The target is the Antitoxin Xre/MbcA/ParS-like toxin-binding domain-containing protein from an unclassified Polaromonas.

Target sequence: MDSQYDAKFIEDLQEAGLAPMLSPTRYISALGIDAKTLARNAGVPVSAVTKAPDAANIQRYLRNNLRVIKAAYDVSGGDLAKSLHWFRTEPLPMFGQRTAEQMVSAGQVDDVIRLIDSFHAGAAG

Starting nanobody, numbered sequentially along the chain: QVQLQESGGGLVQAGGSLRLSCAASGTPLSRYAIGWYRQAPGKQREWVAGIAIGNATFYADFVKGRFTISRDNAKNTVFLQMNSLKPEDTAVYYCNRFLLLSRGGLGPWGKGTQVTVSS

Backbone model:
């Protein structure tokens, strides 16, 4: 586990001096994807990723992804690498084998959060 | 320590119904998300349905609309109501804790309960 990366991951995506704006470029680097993939997932032209990073739809998509990644991170016990891998690659049977990333791209972020929160529900302890 | 025991399986004709039980001793099941899984001969074990700690329910696509998972905390038991059974539902059914992003792992598997659906 990389605790420096975990704690700094979210802060680095907000780019100093431009808070609370999220950086699409830093996001694609952190997840190991490319601009075409981000654009497809966010439903924007590829050029918007670099030329209009502050666009509301890009920012909303990034915020929703981070909501899900943060929730998974908390459930994983602070394992960012596992959380990112899960987010991008794990097919979810209850969602027709779609990944959490695919669910967010389809505008269904709240369903993913409800799933994750159901494992957090505080009956224990 | 959670120890789970499956029951309620049997032989049933296609279109019939069965109700499976997952009973616990040692600790309240209300503290865990519980999943039903199944394994047909020569196939990998697959998730069927789950009930979260907060009682939200989730189903695999291949059983949606036919199966209903529920929890009865007074009996410390989770049920799987299986309706409109098909021959492809034939399998040994297991319950276990189910974990999203595993942190503590699943508990040990029980013996399961056999469900056989004849045509």
């Amino acid at each position: 586990m990389d605790s420096q990366y975990d704690a700094k991951f979210i802060e680095d995506l907000q780019e100093a001096g431009l808070a609370p704006m999220l950086s699409p470029t830093r996001y694609i680097s952190a997840l190991g994807i490319d601009a075409k993939t981000l654009a497809r997932n966010a439903g924007v032209p590829v050029s918007a990723v670099t030329k209009a990073p502050d666009a509301a739809n890009i920012q909303r998509y990034l915020r929703n992804n981070l909501r899900v990644i943060k929730a998974a991170y908390d459930v994983s016990g602070g394992d960012l690498a596992k959380s990112l891998h899960w987010f991008r690659t794990e097919p979810l049977p209850m969602f027709g084998q779609r990944t959490a990333e695919q669910m967010v791209s389809a505008g269904q972020v709240d369903d993913v959060i409800r799933l994750i929160d159901s494992f957090h529900a505080g009956a224990a302890g | 320590q959670v120890q789970l025991q499956e029951s309620g399986g049997g032989l049933v004709q296609a279109g019939g119904s069965l109700r499976l039980s997952c009973a616990a001793s040692g600790t309240p099941l209300s503290r865990y998300a519980i999943g039903w899984y199944r394994q047909a001969p020569g196939k990998q074990r697959e998730w069927v349905a789950g009930i979260a700690i907060g009682n939200a329910t989730f189903y695999a696509d291949f059983v949606k609309g036919r199966f209903t998972i529920s929890r009865d905390n007074a009996k410390n038991t989770v049920f799987l109501q299986m309706n409109s059974l098909k021959p492809e539902d034939t399998a040994v059914y297991y319950c276990n804790r189910f974990l999203l992003l595993s942190r503590g792992g699943l508990g040990p598997w029980g013996k399961g309960t056999q469900v056989t659906v004849s045509s």

All structures and outcomes here were computed, and none was confirmed by experiment.

## Round 1: Positions 58 and 59

We begin in the binder's CDR2, with Phe58→Leu and Tyr59→Phe. Phe58 rested on the target's Met94 and Leu115, while Tyr59 only grazed Pro93 and Met94.

The binder carrying this pair was predicted to underperform the running best, here the starting design. It had no reliable pose to inspect. Losing the broad ring at 58 may have hurt, but the missing hydroxyl at 59 could also have mattered.

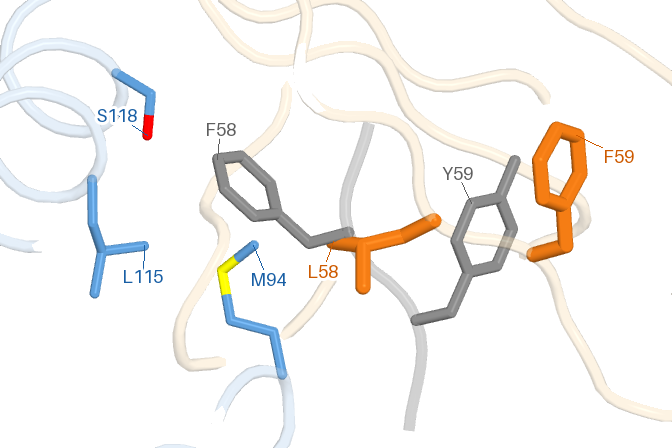
Phe58→Leu and Tyr59→Phe near the target's Met94, Leu115 and Ser118, with old side chains gray, new ones orange and target residues blue. Throughout, dashed lines are the polar contacts of just the one model drawn; the text counts only contacts that most of the models share.

## Round 2: Positions 52 and 101

Next came Ala52→Phe in CDR2 and Leu101→Phe in CDR3. Ala52 touched the target's Ser118, and Leu101 lay against its helical residues Ala72, Val75, Ser76 and Trp86.

According to the model, these swaps likely enhanced binding greatly, and the variant became the running best. Phe52 reached beyond Ser118 to Met94, Leu115 and Phe119, while Phe101 kept the leucine's partners and added Lys82. The binder's Thr57 also gained a backbone hydrogen bond to the target's Arg114. Both rings plausibly covered more nonpolar surface, though their shares could not be separated.

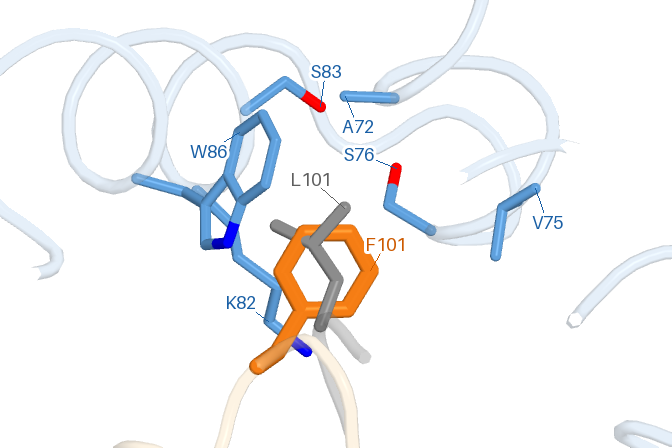
Leu101→Phe beside the target's Ala72, Val75, Ser76, Lys82, Ser83 and Trp86.

## Round 3: Positions 100 and 104

Leu100→Tyr and Gly104→His both changed CDR3. Leu100 sat among the target's Trp86, Leu115, Ile116 and Phe119, with a backbone hydrogen bond to Trp86. Gly104 just brushed Glu90 and Pro93.

Scoring suggested much poorer binding, and the model could not place the variant with confidence. Tyrosine may have been too long and polar for that hydrophobic site, or histidine may have restricted the loop.

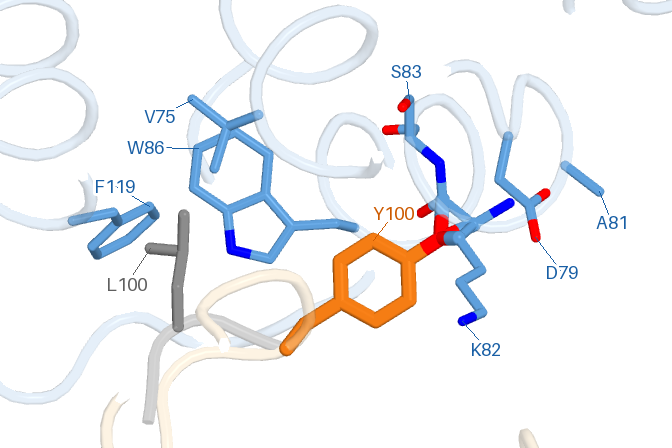
Leu100→Tyr with target residues including Val75, Trp86 and Phe119.

## Round 4: Positions 33 and 101

This round paired Ala33→Leu in CDR1 with Phe101→Leu. Ala33 touched the target's Phe119, and Phe101 spanned Ala72, Val75, Ser76, Lys82 and Trp86.

After these swaps, the binder showed a large predicted loss in affinity, and no dependable pose emerged. The starting design had docked with Leu101, so the reversal may not have been the whole story. Leucine at 33 perhaps crowded Phe119.

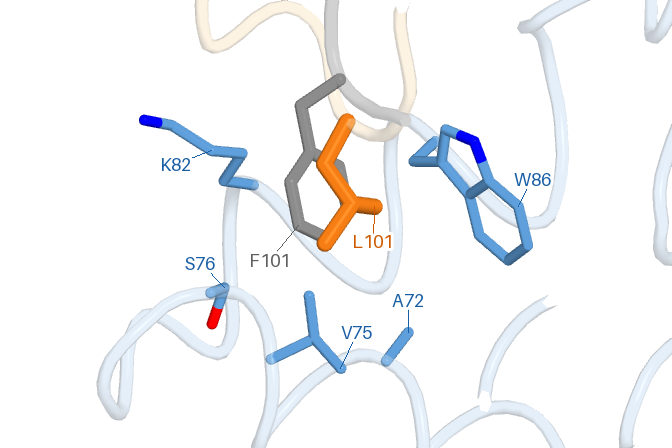
Phe101→Leu near the target's Ala72, Val75, Ser76, Lys82 and Trp86.

## Round 5: Positions 58 and 104

Here the swaps were Phe58→Met and Gly104→Val. In the running best, Phe58 covered the target's Met94, Phe95, Arg114 and Leu115, while Gly104 skimmed Glu90 and Pro93.

So how did this variant do? It was predicted to bind far worse. Met58 kept the hydrophobic partners but lost Arg114, and Val104 made no lasting contact. The binder's Phe52 also left Met94, and its Phe98 left Pro93. A flexible chain may have been a poor substitute for a ring, or valine may have distorted CDR3.

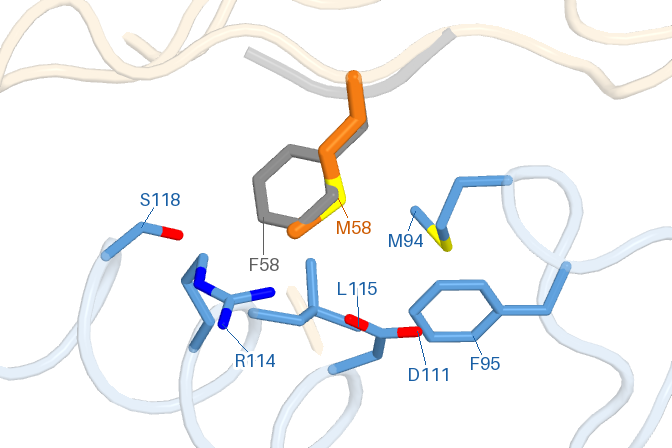
Phe58→Met with target residues including Met94, Phe95, Arg114 and Leu115.

## Round 6: Positions 52 and 100

Phe52→Val came with Leu100→Thr. Both original residues touched the target's Leu115 and Phe119, with Phe52 also reaching Met94 and Ser118, and Leu100 reaching Trp86 and Ile116.

In the model, this variant behaved as a severely compromised binder, without a trustworthy pose. Shortening both side chains probably left gaps, and threonine would have brought a hydroxyl into oily surroundings.

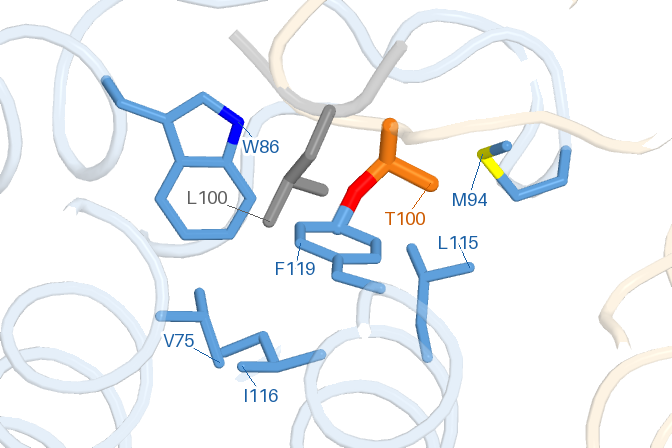
Leu100→Thr among the target's Val75, Trp86, Met94, Leu115, Ile116 and Phe119.

## Round 7: Positions 58 and 104

Now consider Phe58→Leu with Gly104→Asn. Again, the ring lay across the target's Met94, Phe95, Arg114 and Leu115, and the glycine hardly met Glu90 and Pro93.

This binder was predicted to fall far short of the running best. Leu58 retained only Met94 and Phe95, Asn104 found no steady partner, and the binder's Phe52 slipped off Met94 and Phe119. Leucine seemed too small to bridge the target's loop and helix. The binder's loop may also have needed glycine's backbone freedom.

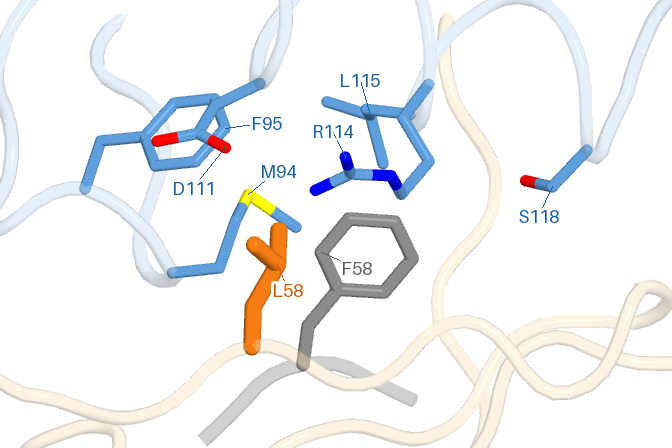
Phe58→Leu with target residues including Met94, Phe95, Arg114 and Leu115.

## Round 8: Positions 31 and 101

Arg31→Leu in CDR1 accompanied Phe101→Ile. Arg31 had no persistent target contact, whereas Phe101 lay against Ala72, Val75, Ser76, Lys82 and Trp86.

The model indicated that these swaps likely diminished binding sharply, and it left the pose uncertain. Short, branched isoleucine probably could not cover the same surface as the ring, although an indirect effect from position 31 remained possible.

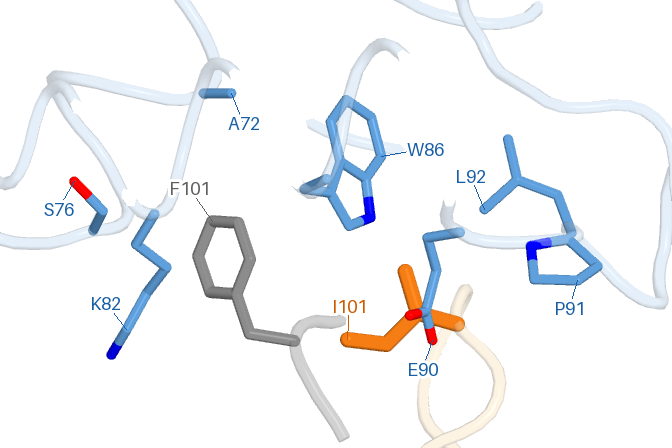
Phe101→Ile laid onto the earlier design's pose, with target residues including Ala72, Ser76, Lys82 and Trp86.

## Round 9: Positions 31 and 52

The next pair was Arg31→Tyr and Phe52→Leu. Arg31 had no regular partner on the target, while Phe52 met Met94, Leu115, Ser118 and Phe119.

The computed result suggested much poorer binding. Tyr31 found no regular partner either, and Leu52 held only Ser118 and Phe119. The binder's Leu100 picked up Val75, but Thr57 lost its bond to Arg114. Position 52 may have preferred a flat ring, though losing arginine could have contributed.

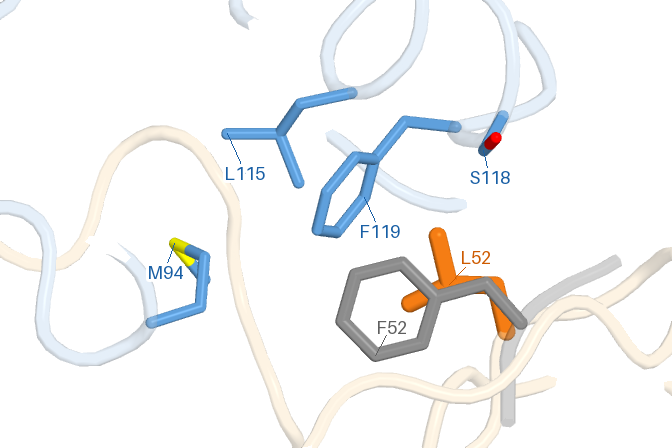
Phe52→Leu beside the target's Met94, Leu115, Ser118 and Phe119.

## Round 10: Positions 53 and 103

This round introduced Ile53→Pro in CDR2 and Arg103→Leu in CDR3. Ile53 lightly touched the target's Ser118 and Ala121. Arg103 lay against Glu90, with a backbone hydrogen bond to it.

With these swaps, the binder showed a predicted gain in affinity and became the running best. Pro53 remained peripheral, and Leu103 stayed against Glu90 without the bond. The binder's Leu100 gained Ala72 and Val75, although Phe52 lost Met94 and Thr57 lost Arg114. Proline may have steadied CDR2, or CDR3 may have settled more snugly; the mixed contact changes gave no clear explanation.

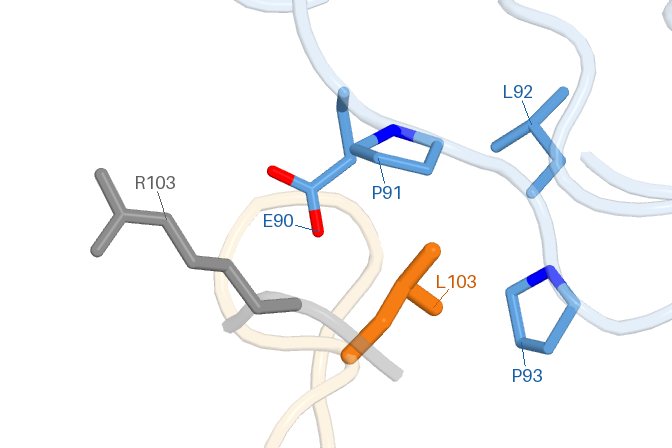
Arg103→Leu beside the target's Glu90, Pro91, Leu92 and Pro93.

## Round 11: Positions 58 and 98

Then came Phe58→Ser and, in CDR3, Phe98→Met. Phe58 now rested on the target's Met94 and Leu115, and Phe98 on its Phe119.

What did the model make of this variant? It predicted far worse binding and offered no convincing pose. Removing both rings probably stripped away hydrophobic packing, which a small, polar serine would be especially ill suited to replace.

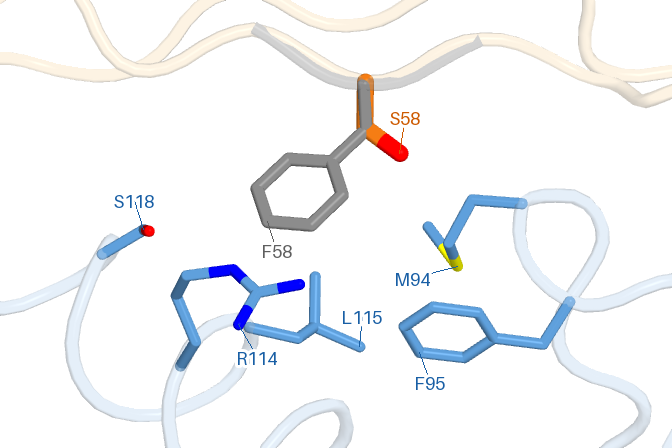
Phe58→Ser laid onto the earlier design's pose, near the target's Met94, Phe95, Arg114, Leu115 and Ser118.

## Round 12: Positions 99 and 103

Leu99→Thr and Leu103→Ala trimmed CDR3. Leu99 only grazed the target's Phe119, and Leu103 leaned on Glu90.

The variant behaved, in prediction, as roughly equivalent to the running best, which stayed in place. Thr99 still grazed Phe119, Ala103 met Pro93 and Met94 instead of Glu90, and the binder's Leu100 regained Leu115. Neither position appeared to need a large side chain.

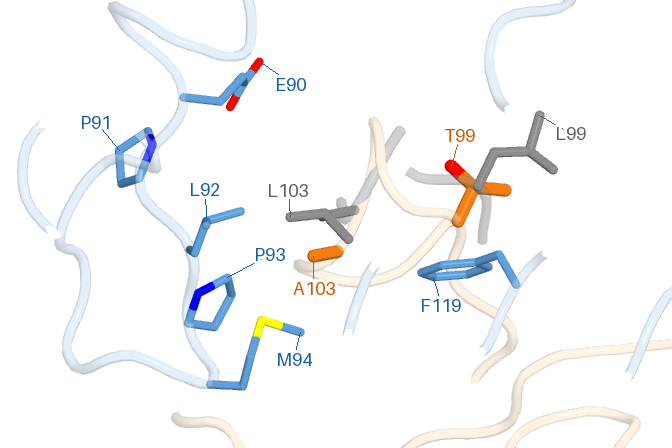
Leu103→Ala and Leu99→Thr with target residues including Glu90, Pro93, Met94 and Phe119.

## Round 13: Positions 52 and 54

Back in CDR2, the swaps were Phe52→His and Gly54→Ala. Phe52 touched the target's Leu115, Ser118 and Phe119, while Gly54 brushed Ala121 and Gly122.

This binder was predicted to roughly match the running best and was not carried forward. His52 lost Leu115 but kept Ser118 and Phe119, adding a hydrogen bond to Ser118. Ala54 made no stable contact. Histidine's flat ring and polar bond may have offset the lost packing, which could explain why it fared differently from leucine.

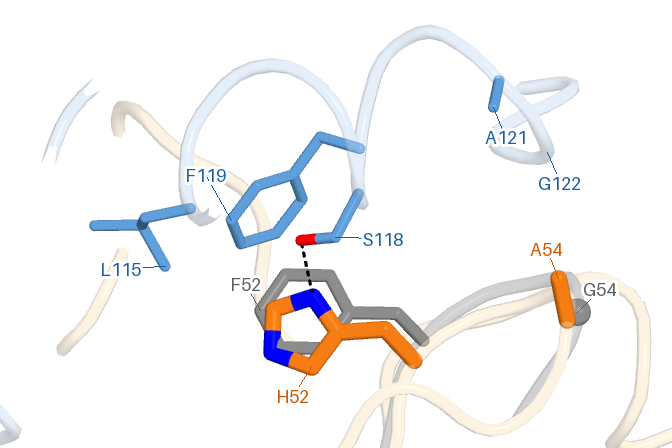
Phe52→His and Gly54→Ala near the target's Leu115, Ser118, Phe119, Ala121 and Gly122.

## Round 14: Positions 58 and 101

Phe58→Leu appeared again, this time with Phe101→Met. Phe58 contacted the target's Met94 and Leu115, and Phe101 contacted Ala72, Ser76, Lys82, Ser83 and Trp86.

By the model's account, these swaps likely diminished binding. Leu58 kept only Leu115, and Met101 lost Lys82 and Ser83. The binder's Leu100 gained Leu115 and its Leu103 gained Met94, but this apparently did not make up for the missing rings.

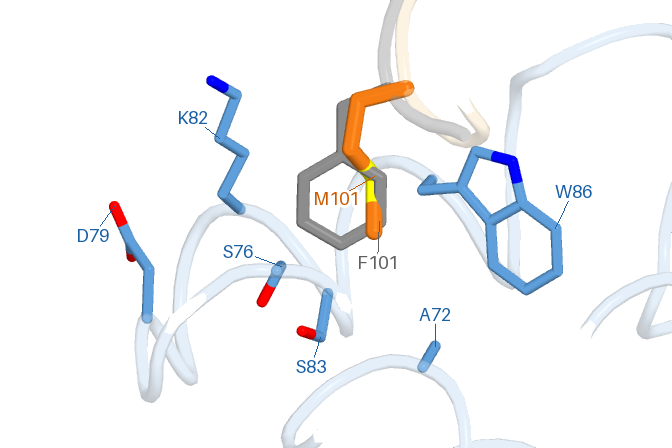
Phe101→Met with target residues including Ala72, Ser76, Lys82, Ser83 and Trp86.

## Round 15: Positions 54 and 58

Gly54→Ser was paired with Phe58→Tyr. Gly54 barely reached the target's Ala121 and Gly122, while Phe58 lay on Met94 and Leu115.

Scoring suggested better binding, and this variant became the running best. Ser54 nestled against Ser118, hydrogen bonding to its backbone through both main chain and side chain. Tyr58 kept the old partners and added Phe95, and the binder's Pro53 settled onto Phe119. A polar anchor and wider aromatic coverage could each have helped.

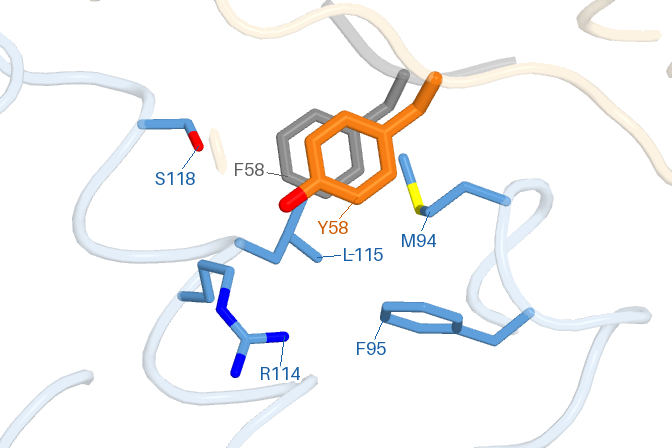
Phe58→Tyr beside the target's Met94, Phe95, Arg114, Leu115 and Ser118.

## What the predictions favor

The best design overall came from round 15 and carried Ala52→Phe, Ile53→Pro, Gly54→Ser, Phe58→Tyr, Leu101→Phe and Arg103→Leu. It had a confidently modelled interface and was predicted to bind far better than the start.

Final sequence: QVQLQESGGGLVQAGGSLRLSCAASGTPLSRYAIGWYRQAPGKQREWVAGIFPSNATYYADFVKGRFTISRDNAKNTVFLQMNSLKPEDTAVYYCNRFLLFSLGGLGPWGKGTQVTVSS

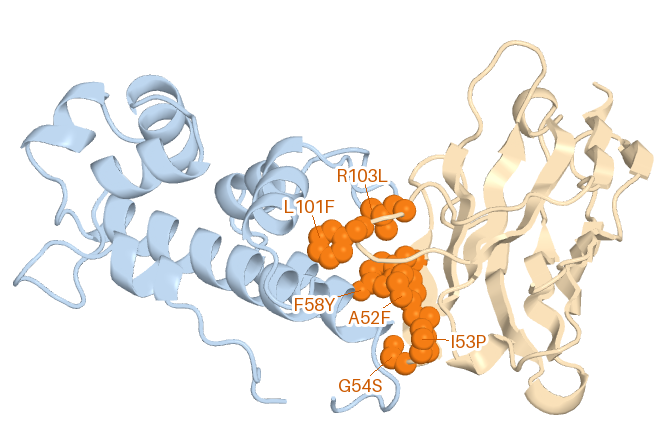
The whole final complex, with the target pale blue, the binder pale orange and side chains that differ from the start as orange spheres.

Because swaps came in pairs, these preferences are inferences. The predictions favored aromatic rings at three binder positions: phenylalanine at 101 against the target's Trp86 and nearby helical residues, tyrosine or phenylalanine at 58 across Met94 and Leu115, and phenylalanine or histidine at 52 against Ser118 and Phe119.

Between them, the binder's Leu100 filled the hydrophobic site around the target's Trp86, Ile116 and Phe119. Its Ala33 and Phe98 also met Phe119, and its framework Trp47, never varied, rested on Pro93 and Met94. At the edge, the predictions favored proline at 53 and serine at 54, which bonded to the target's Ser118 backbone. Binder positions 99 and 103 tolerated smaller residues.

The predictions argued against trading the binder's rings for nonaromatic side chains, putting tyrosine or threonine at 100, or enlarging Ala33. They also favored keeping Gly104 and, more tentatively, Arg31: both had little target contact, yet every variant that replaced either was predicted to bind far worse.